Interviewer: The target is ferredoxin from Pseudomonadota, with this sequence: MSIHKMIALHPDVGEDFNETLATAARHAMFCAEMCTSCGDACVAEAMDMAQCIRSCLDCADVCAATGRLAIRRTGQNIETLRLMLESCARVCELCAEECARHEHEHCRLCAEMCRECAADCRRAIPTVQ

The starting nanobody, numbered sequentially like the target, is: QWQLVESGGGLVQAGGSLRLSCTASGRNFRVRSMGWYRQTAGNEREWVAYISFTGSTEYADSVKGRFTISRDNAKNTVYLQMNSLKPEDTAVYYCAAAAGDLGGSYDEDDWDSWGQGTPVTVSS

Predicted structure:
């Protein structure tokens, strides 16, 4: 059972399933997990990782909120959803830039996922009308 | 832009083996879980095998013990080793990719991207 299938069963969706938005929602939730884990891994590193930790925690929170907003289809919340998608894309870009400053594999993998999530969110914005 | 390209299909006698490859370009392969599907004419795609981005594997009952999925992150490639092939294995084989773990669902609509397919024919 996937989140795509759950959204497709939503009474308000019918045959107009927005796959691009559903993909952004799923990737934002995964990105939140990646950033949470990376931020925690940064705490465990011997060197000072304070800015990377802050960036990962910020990105995790924004991605989790965005993912939750983007799986809902009820109501007239399009403006809120667009604002969150825009914010998520930018926050993910900032997190990717910070994580890319570090050679740790967890930072590199997190940066890669953040770039993916940012692109997904940007692709989803024009589909939300 | 990112793509999945399958290769390694062809004609093989029953009992034989083939190794399919699927190479991703322009993509962050390390965060991708990968799958193989197959399709016969007039039917929907059938899930065959799954490998998570961390390397965990799962197989459809019809291929378990005969097929092995593997990945090489350095080459951005997933493989399907198909042994003890049967005429029933004849199909177009598709590679699929999605970010993250799909949690055992493997519905066709859970995947972010698909290859164009590679035909496999198993003659009796």
């Amino acid at each position: 059972m996937s989140i795509h299938k759950m959204i497709a069963l939503h009474p308000d969706v019918g045959e107009d399933f927005n796959e691009t938005l559903a993909t952004a929602a799923r990737h934002a939730m995964f990105c939140a997990e990646m950033c949470t884990s990376c931020g925690d891994a940064c705490v465990a590193e011997a060197m000072d990782m304070a800015q990377c930790i802050r960036s990962c925690l910020d990105c995790a929170d924004v991605c989790a909120a965005t993912g939750r907003l983007a799986i809902r289809r009820t109501g007239q919340n399009i403006e809120t959803l667009r604002l969150m998608l825009e914010s998520c894309a930018r926050v993910c870009e900032l997190c990717a830039e910070e994580c890319a400053r570090h050679e740790h594999e967890h930072c590199r993998l997190c940066a890669e996922m953040c770039r993916e999530c940012a692109a997904d969110c940007r692709r989803a914005i024009p589909t939300v009308q | 832009q990112w793509q999945l390209v399958e290769s390694g299909g062809g004609l093989v006698q029953a009992g034989g083996s083939l190794r399919l490859s699927c190479t991703a370009s322009g993509r962050n392969f390390r965060v991708r879980s990968m799958g193989w599907y197959r399709q016969t004419a007039g039917n929907e795609r059938e899930w065959v095998a799954y490998i998570s981005f961390t390397g965990s594997t799962e197989y459809a009952d019809s291929v378990k013990g005969r097929f092995t999925i593997s990945r090489d992150n350095a080459k951005n490639t997933v493989y399907l080793q198909m042994n003890s092939l049967k005429p029933e294995d004849t199909a177009v084989y598709y590679c699929a990719a999605a970010a993250g773990d799909l949690g055992g669902s493997y519905d066709e609509d859970d995947w972010d991207s698909w290859g164009q397919g590679t035909p496999v024919t198993v003659s009796s």

Designer: All structures and binding changes here are computed predictions, not laboratory measurements.

Interviewer: What does D101->L do in the binder's CDR3 loop?

Designer: It is predicted to weaken binding. The swap trades a negative charge for a hydrophobic side chain, but neither version has a reliable placement on the target, so contacts cannot explain it. The starting design remains the parent, the best so far, on which the next mutant is built.

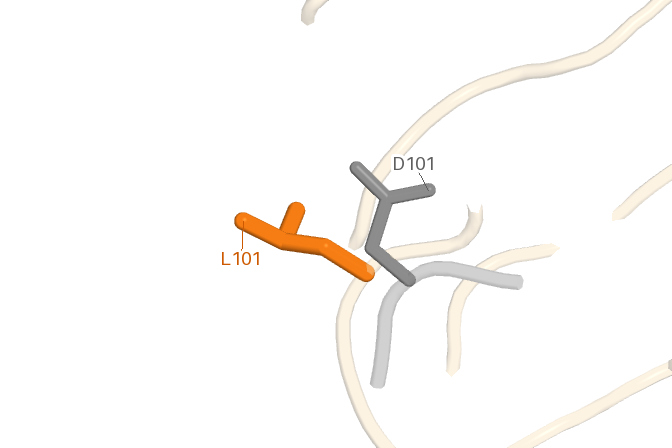
D101->L is shown with no target residue near enough to draw; in close-ups, old side chains are gray, new ones orange and target residues blue. In every panel, a dashed line is a polar contact in that particular model; the description keeps to bonds found in a majority of the models.

Interviewer: And R32->G, in CDR1?

Designer: Predicted binding is about the same. Glycine removes a long, positive side chain and frees the backbone, yet the binder still has no clear docking position. The parent keeps R32.

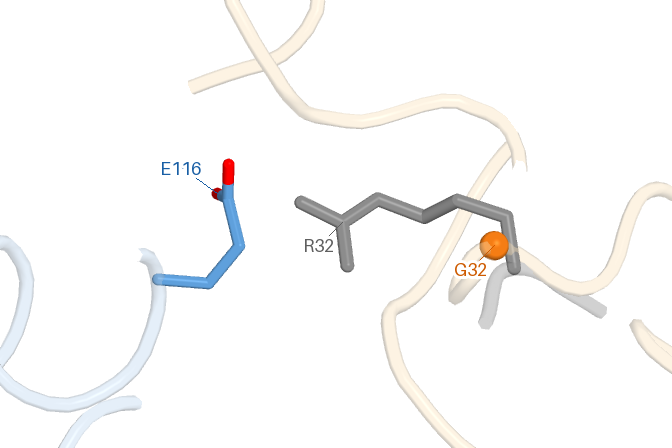
R32->G is shown with target E116.

Interviewer: What about D112->S in CDR3?

Designer: This mutant is expected to bind more weakly. Serine is small and polar but lacks aspartate's charge. With the complex still uncertain, I cannot name a lost partner.

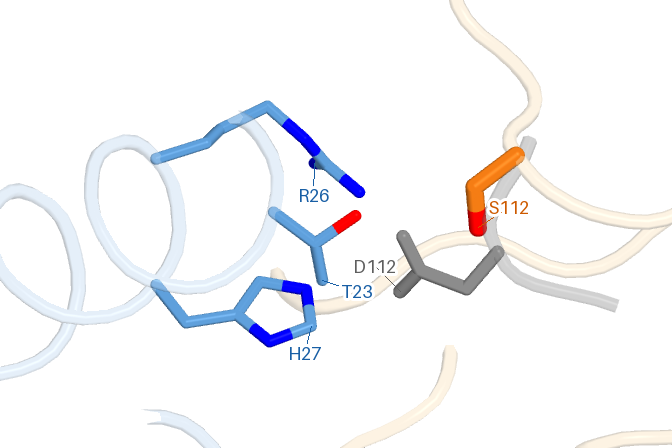
D112->S is shown with target T23, R26 and H27.

Interviewer: And D112->F at the same position?

Designer: That also weakens predicted binding, again without a dependable pose. Both a small polar replacement and a large aromatic one fare worse, so the negative charge may be useful here.

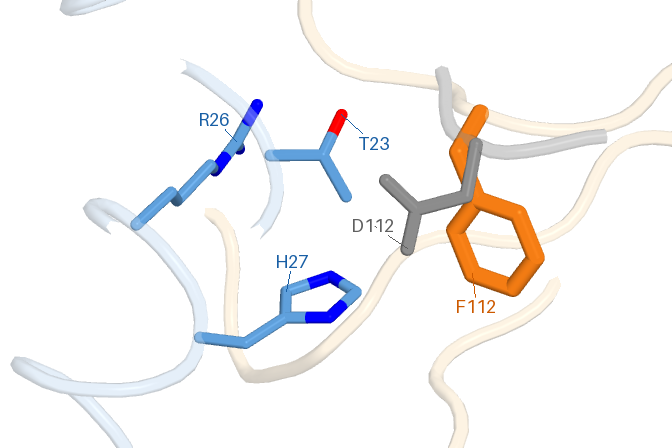
D112->F is shown with target T23, R26 and H27.

Interviewer: How does R30->H in CDR1 fare?

Designer: Binding is predicted to weaken. Histidine is shorter than arginine and mostly neutral, but the docking is too uncertain to tell whether reach or charge matters.

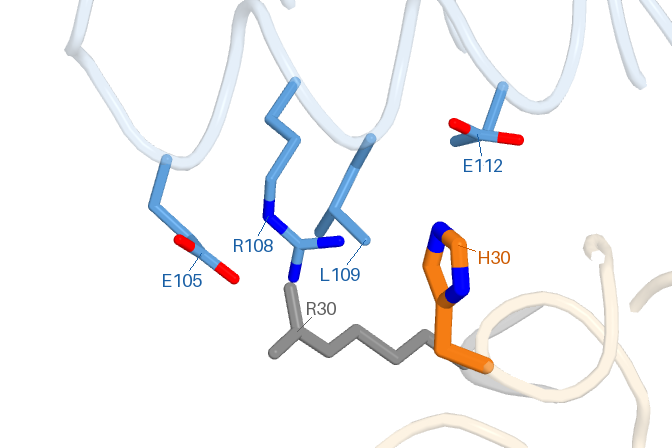
R30->H is shown with target E105, R108, L109 and E112.

Interviewer: What happens with D107->N in CDR3?

Designer: It weakens modelled binding. Asparagine keeps roughly the same shape without the charge, which suggests the charge helps, though there is no trustworthy pose to confirm it.

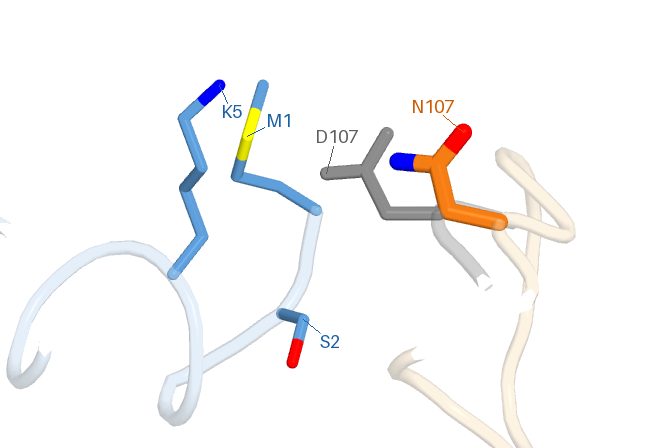
D107->N is shown with target M1, S2 and K5.

Interviewer: And D101->P in that loop?

Designer: The prediction is weaker binding, so the starting design is still the parent. Proline restricts the backbone and, like leucine, removes the acid. That shared loss could matter, but the binder's placement remains unresolved.

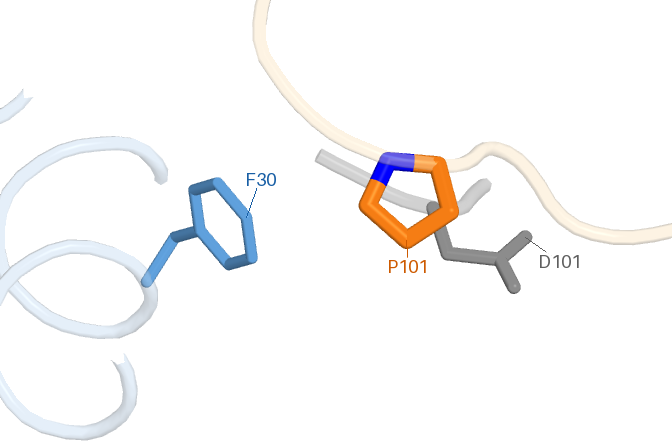
D101->P is shown with target F30.

Interviewer: What does D112->E do?

Designer: It is predicted to strengthen binding greatly, and this mutant becomes the parent. The binder now takes a defined position, where its E112 forms a salt bridge with target R26 and both hydrogen-bonds to and rests against target H27. Glutamate keeps the charge that serine and phenylalanine lack and is one carbon longer than aspartate. The likely lesson is that this helical patch needs an acid with enough reach.

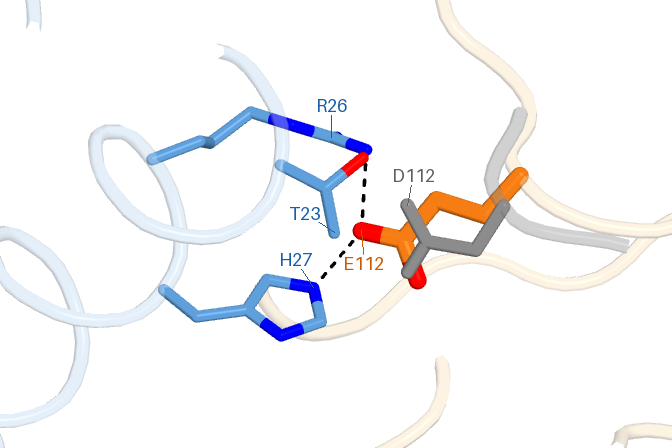
D112->E is shown with target T23, R26 and H27.

Interviewer: On that parent, what about R32->E?

Designer: Predicted binding weakens sharply. In the parent, binder R32 forms a salt bridge with target E116, whereas the mutant has no reliable pose. Placing one acid opposite another probably turns attraction into repulsion.

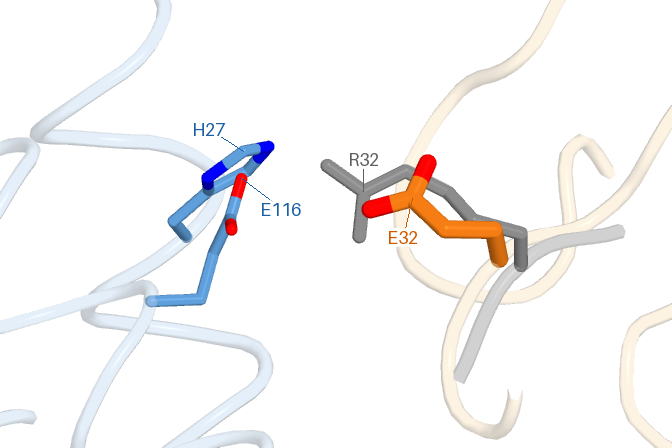
R32->E is shown with target H27 and E116.

Interviewer: And next door in CDR1, V31->W?

Designer: It is expected to weaken binding greatly. Binder V31 makes a hydrophobic contact with target M113, and with tryptophan the docking becomes uncertain. The large ring system presumably does not fit where valine sits.

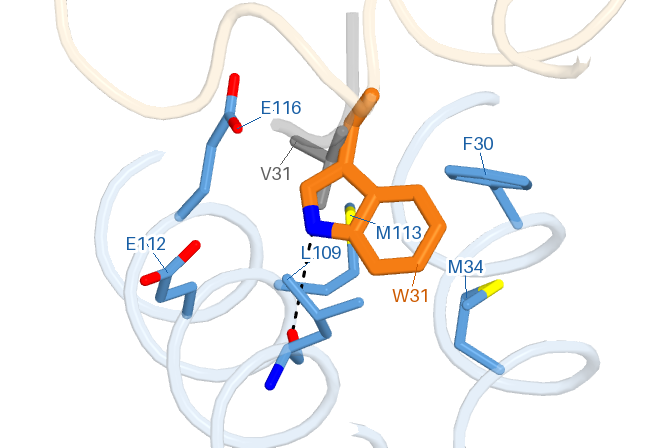
V31->W is shown with target F30, M34, L109, E112, M113 and E116.

Interviewer: What comes of R27->Y, also in CDR1?

Designer: This swap is predicted to strengthen binding and joins D112->E in the parent. Neither arginine nor tyrosine touches the target consistently here, and elsewhere binder A99 and E112 lose their packing against target H27. The contacts do not explain the gain.

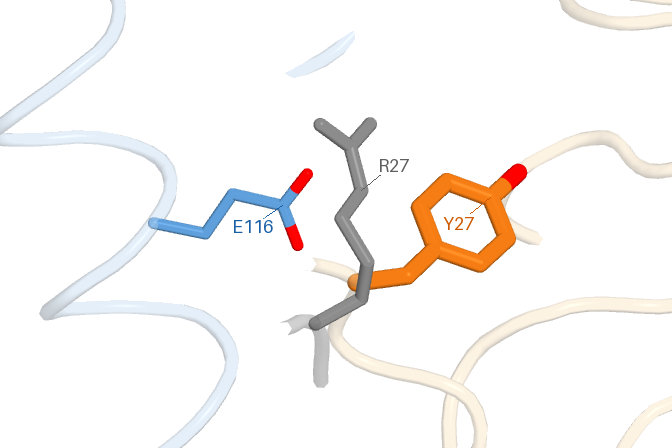
R27->Y is shown with target E116.

Interviewer: How about R32->K?

Designer: Modelled binding is much weaker, even though lysine keeps the salt bridge to target E116. CDR3 contacts shift: binder A99 and E112 regain packing with target H27, A99 loses target F30, and binder D109 loses a backbone hydrogen bond to target S2. Arginine's broad, flat tip may hold a geometry that lysine's compact amine cannot. Positive charge alone appears insufficient.

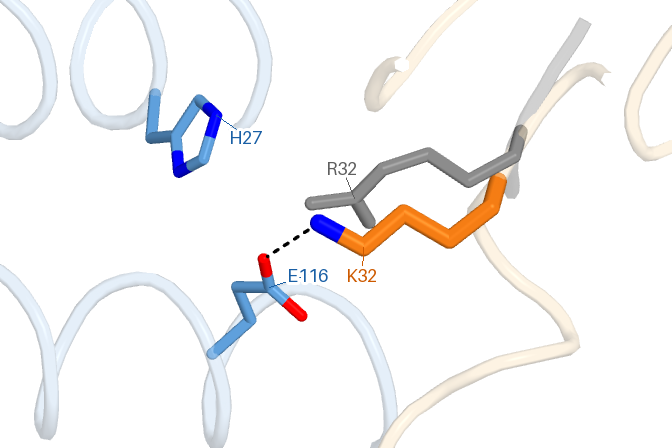
R32->K is shown with target H27 and E116.

Interviewer: And R32->M?

Designer: Here too, binding is predicted to weaken greatly. Methionine is long and flexible but has no charged tip to replace the salt bridge with target E116, and the binder no longer settles into a clear position. Length alone does not seem enough either.

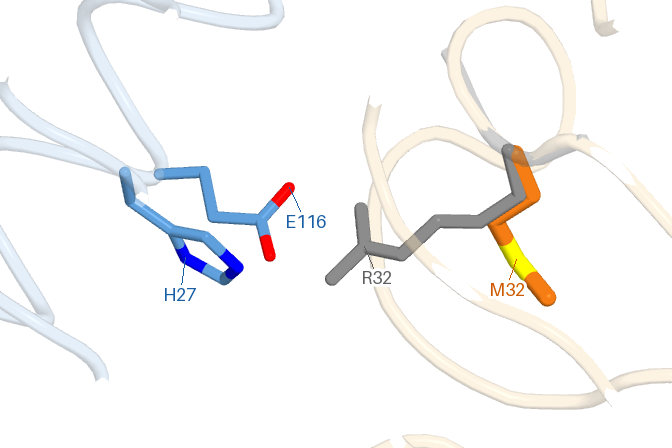
R32->M, overlaid on the parent's pose, is shown with target H27 and E116.

Interviewer: What does R32->Y give?

Designer: It leaves predicted binding essentially unchanged, so R32 stays. Tyrosine replaces the salt bridge with a hydrogen bond to target E116 and lies against that residue. Binder N28 gains a backbone hydrogen bond to target E116, binder V31 meets target E112, and binder A99 shifts from target F30 to H27. Arginine and tyrosine both offer a flat group that donates hydrogen bonds, which may be what this pose needs. Glycine's neutral result comes from a parent with no settled pose to lose.

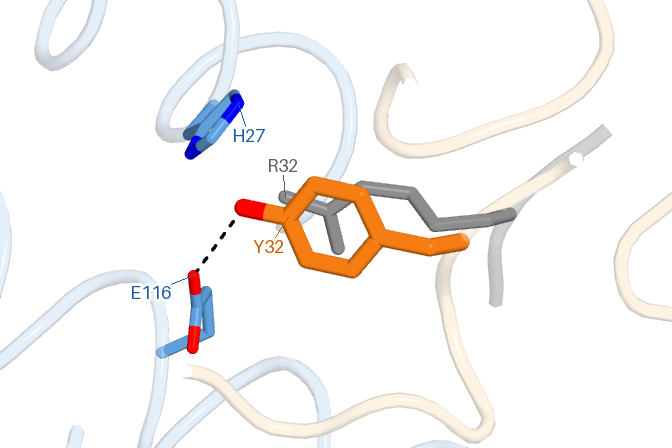
R32->Y is shown with target H27 and E116.

Interviewer: What about D109->E in CDR3?

Designer: Expected binding hardly moves, and the parent stands. Binder D109 makes a backbone hydrogen bond to target S2, while glutamate only grazes target S2 and K5. Extra reach seems to offer nothing near the target's N-terminus.

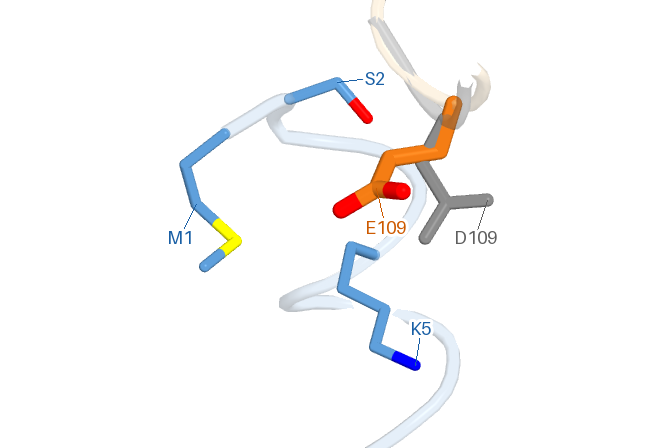
D109->E is shown with target M1, S2 and K5.

Interviewer: And R30->P in CDR1?

Designer: There is no appreciable change in predicted binding, and R30 is retained. That arginine forms salt bridges with target E105 and E112 and leans on target L109, whereas proline just brushes target L109 and E112. A stiffer loop might offset the lost contacts, which histidine would not provide, but the contacts alone do not account for the tie.

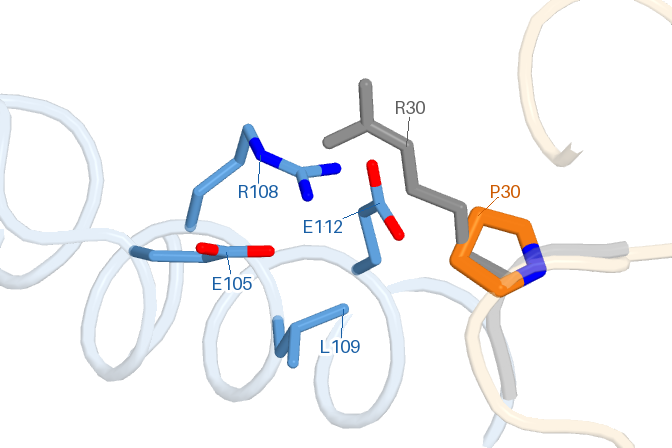
R30->P is shown with target E105, R108, L109 and E112.

Interviewer: How does V31->R fare?

Designer: It is predicted to weaken binding severely. Valine's contact with target M113 gives way to an uncertain complex, despite nearby target acids that might attract arginine. Together with tryptophan, this suggests the site suits a compact, nonpolar side chain.

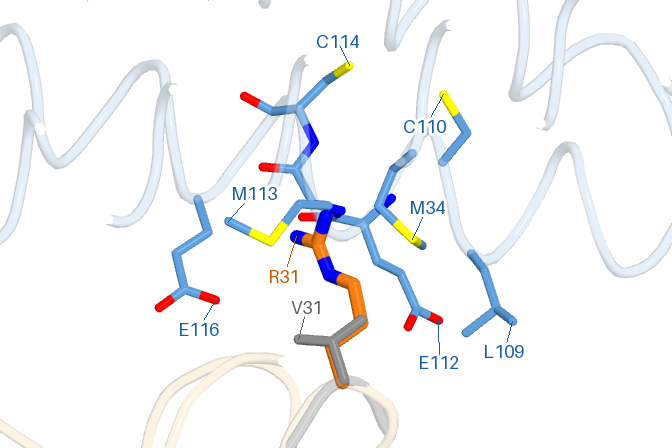
V31->R, overlaid on the parent's pose, is shown with target residues including M34, L109, E112, M113 and E116.

Interviewer: What does A99->V do in CDR3?

Designer: It strengthens predicted binding and is carried forward. Like alanine, valine makes a backbone hydrogen bond to target R26 and touches target F30, but it also reaches target H27 and M113. Its extra methyl groups plausibly fill spare room against these helical residues. Elsewhere, binder N28 packs against target E116 and binder V31 against target E112. Hydrogen bonds from binder N28 to the backbone of target E112 and from binder D109 to target S2 are lost.

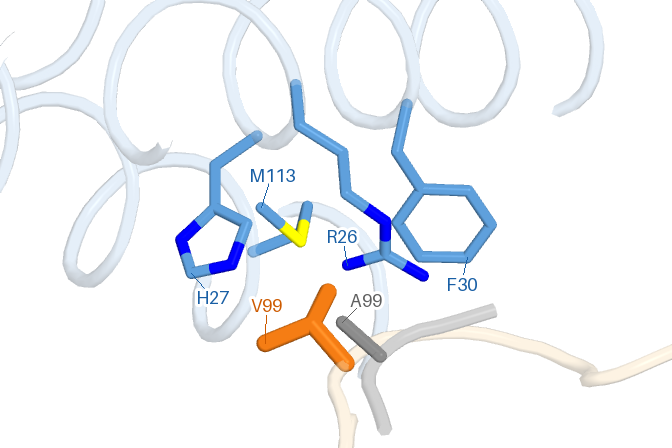
A99->V is shown with target R26, H27, F30 and M113.

Interviewer: Which design ranks highest overall?

Designer: The one combining R27->Y, A99->V and D112->E: QWQLVESGGGLVQAGGSLRLSCTASGYNFRVRSMGWYRQTAGNEREWVAYISFTGSTEYADSVKGRFTISRDNAKNTVYLQMNSLKPEDTAVYYCAAAVGDLGGSYDEDDWESWGQGTPVTVSS

It is predicted to bind far more strongly than the start, with moderate confidence in the modelled interface.

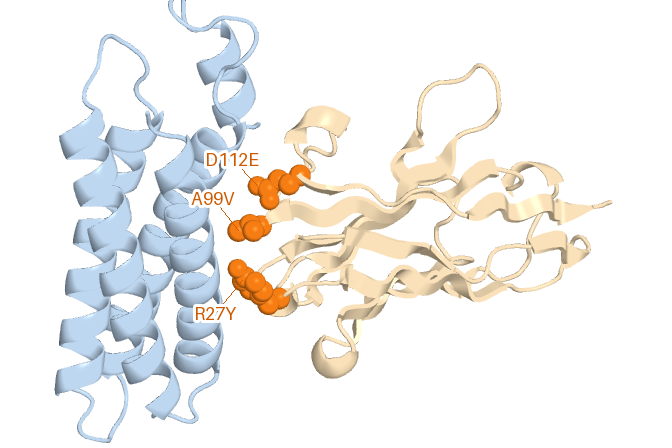
The final complex shows the target in pale blue and the binder in pale orange, with side chains that differ from the start as orange spheres.

Interviewer: What does this target want from a binder?

Designer: The predictions favor a closely fitted hydrophobic center with polar partners around it. Binder V31 and V99 supply compact nonpolar side chains against target M113, with V99 also covering target H27 and F30. Binder F53 in CDR2 lies against target F30, M34 and L109, though no swap tests it.

Around that center, they favor glutamate at binder position 112 to reach target R26 and H27, and arginine or tyrosine at binder position 32 to engage target E116, which binder N28 also contacts. The binder's acidic D107 and D109 pair with target K5, while its D110 rests on target M1. Tyrosine is preferred to arginine at binder position 27 for unclear reasons, and binder position 30 accepts arginine or proline.

On the binder, the predictions argue against bulky side chains at 31, against glutamate, lysine or methionine at 32, and, with less structural support, against histidine at 30 or removing the acids at 101, 107 and 112. Matching the target's charge appears to help most when the side chain's length and shape also fit.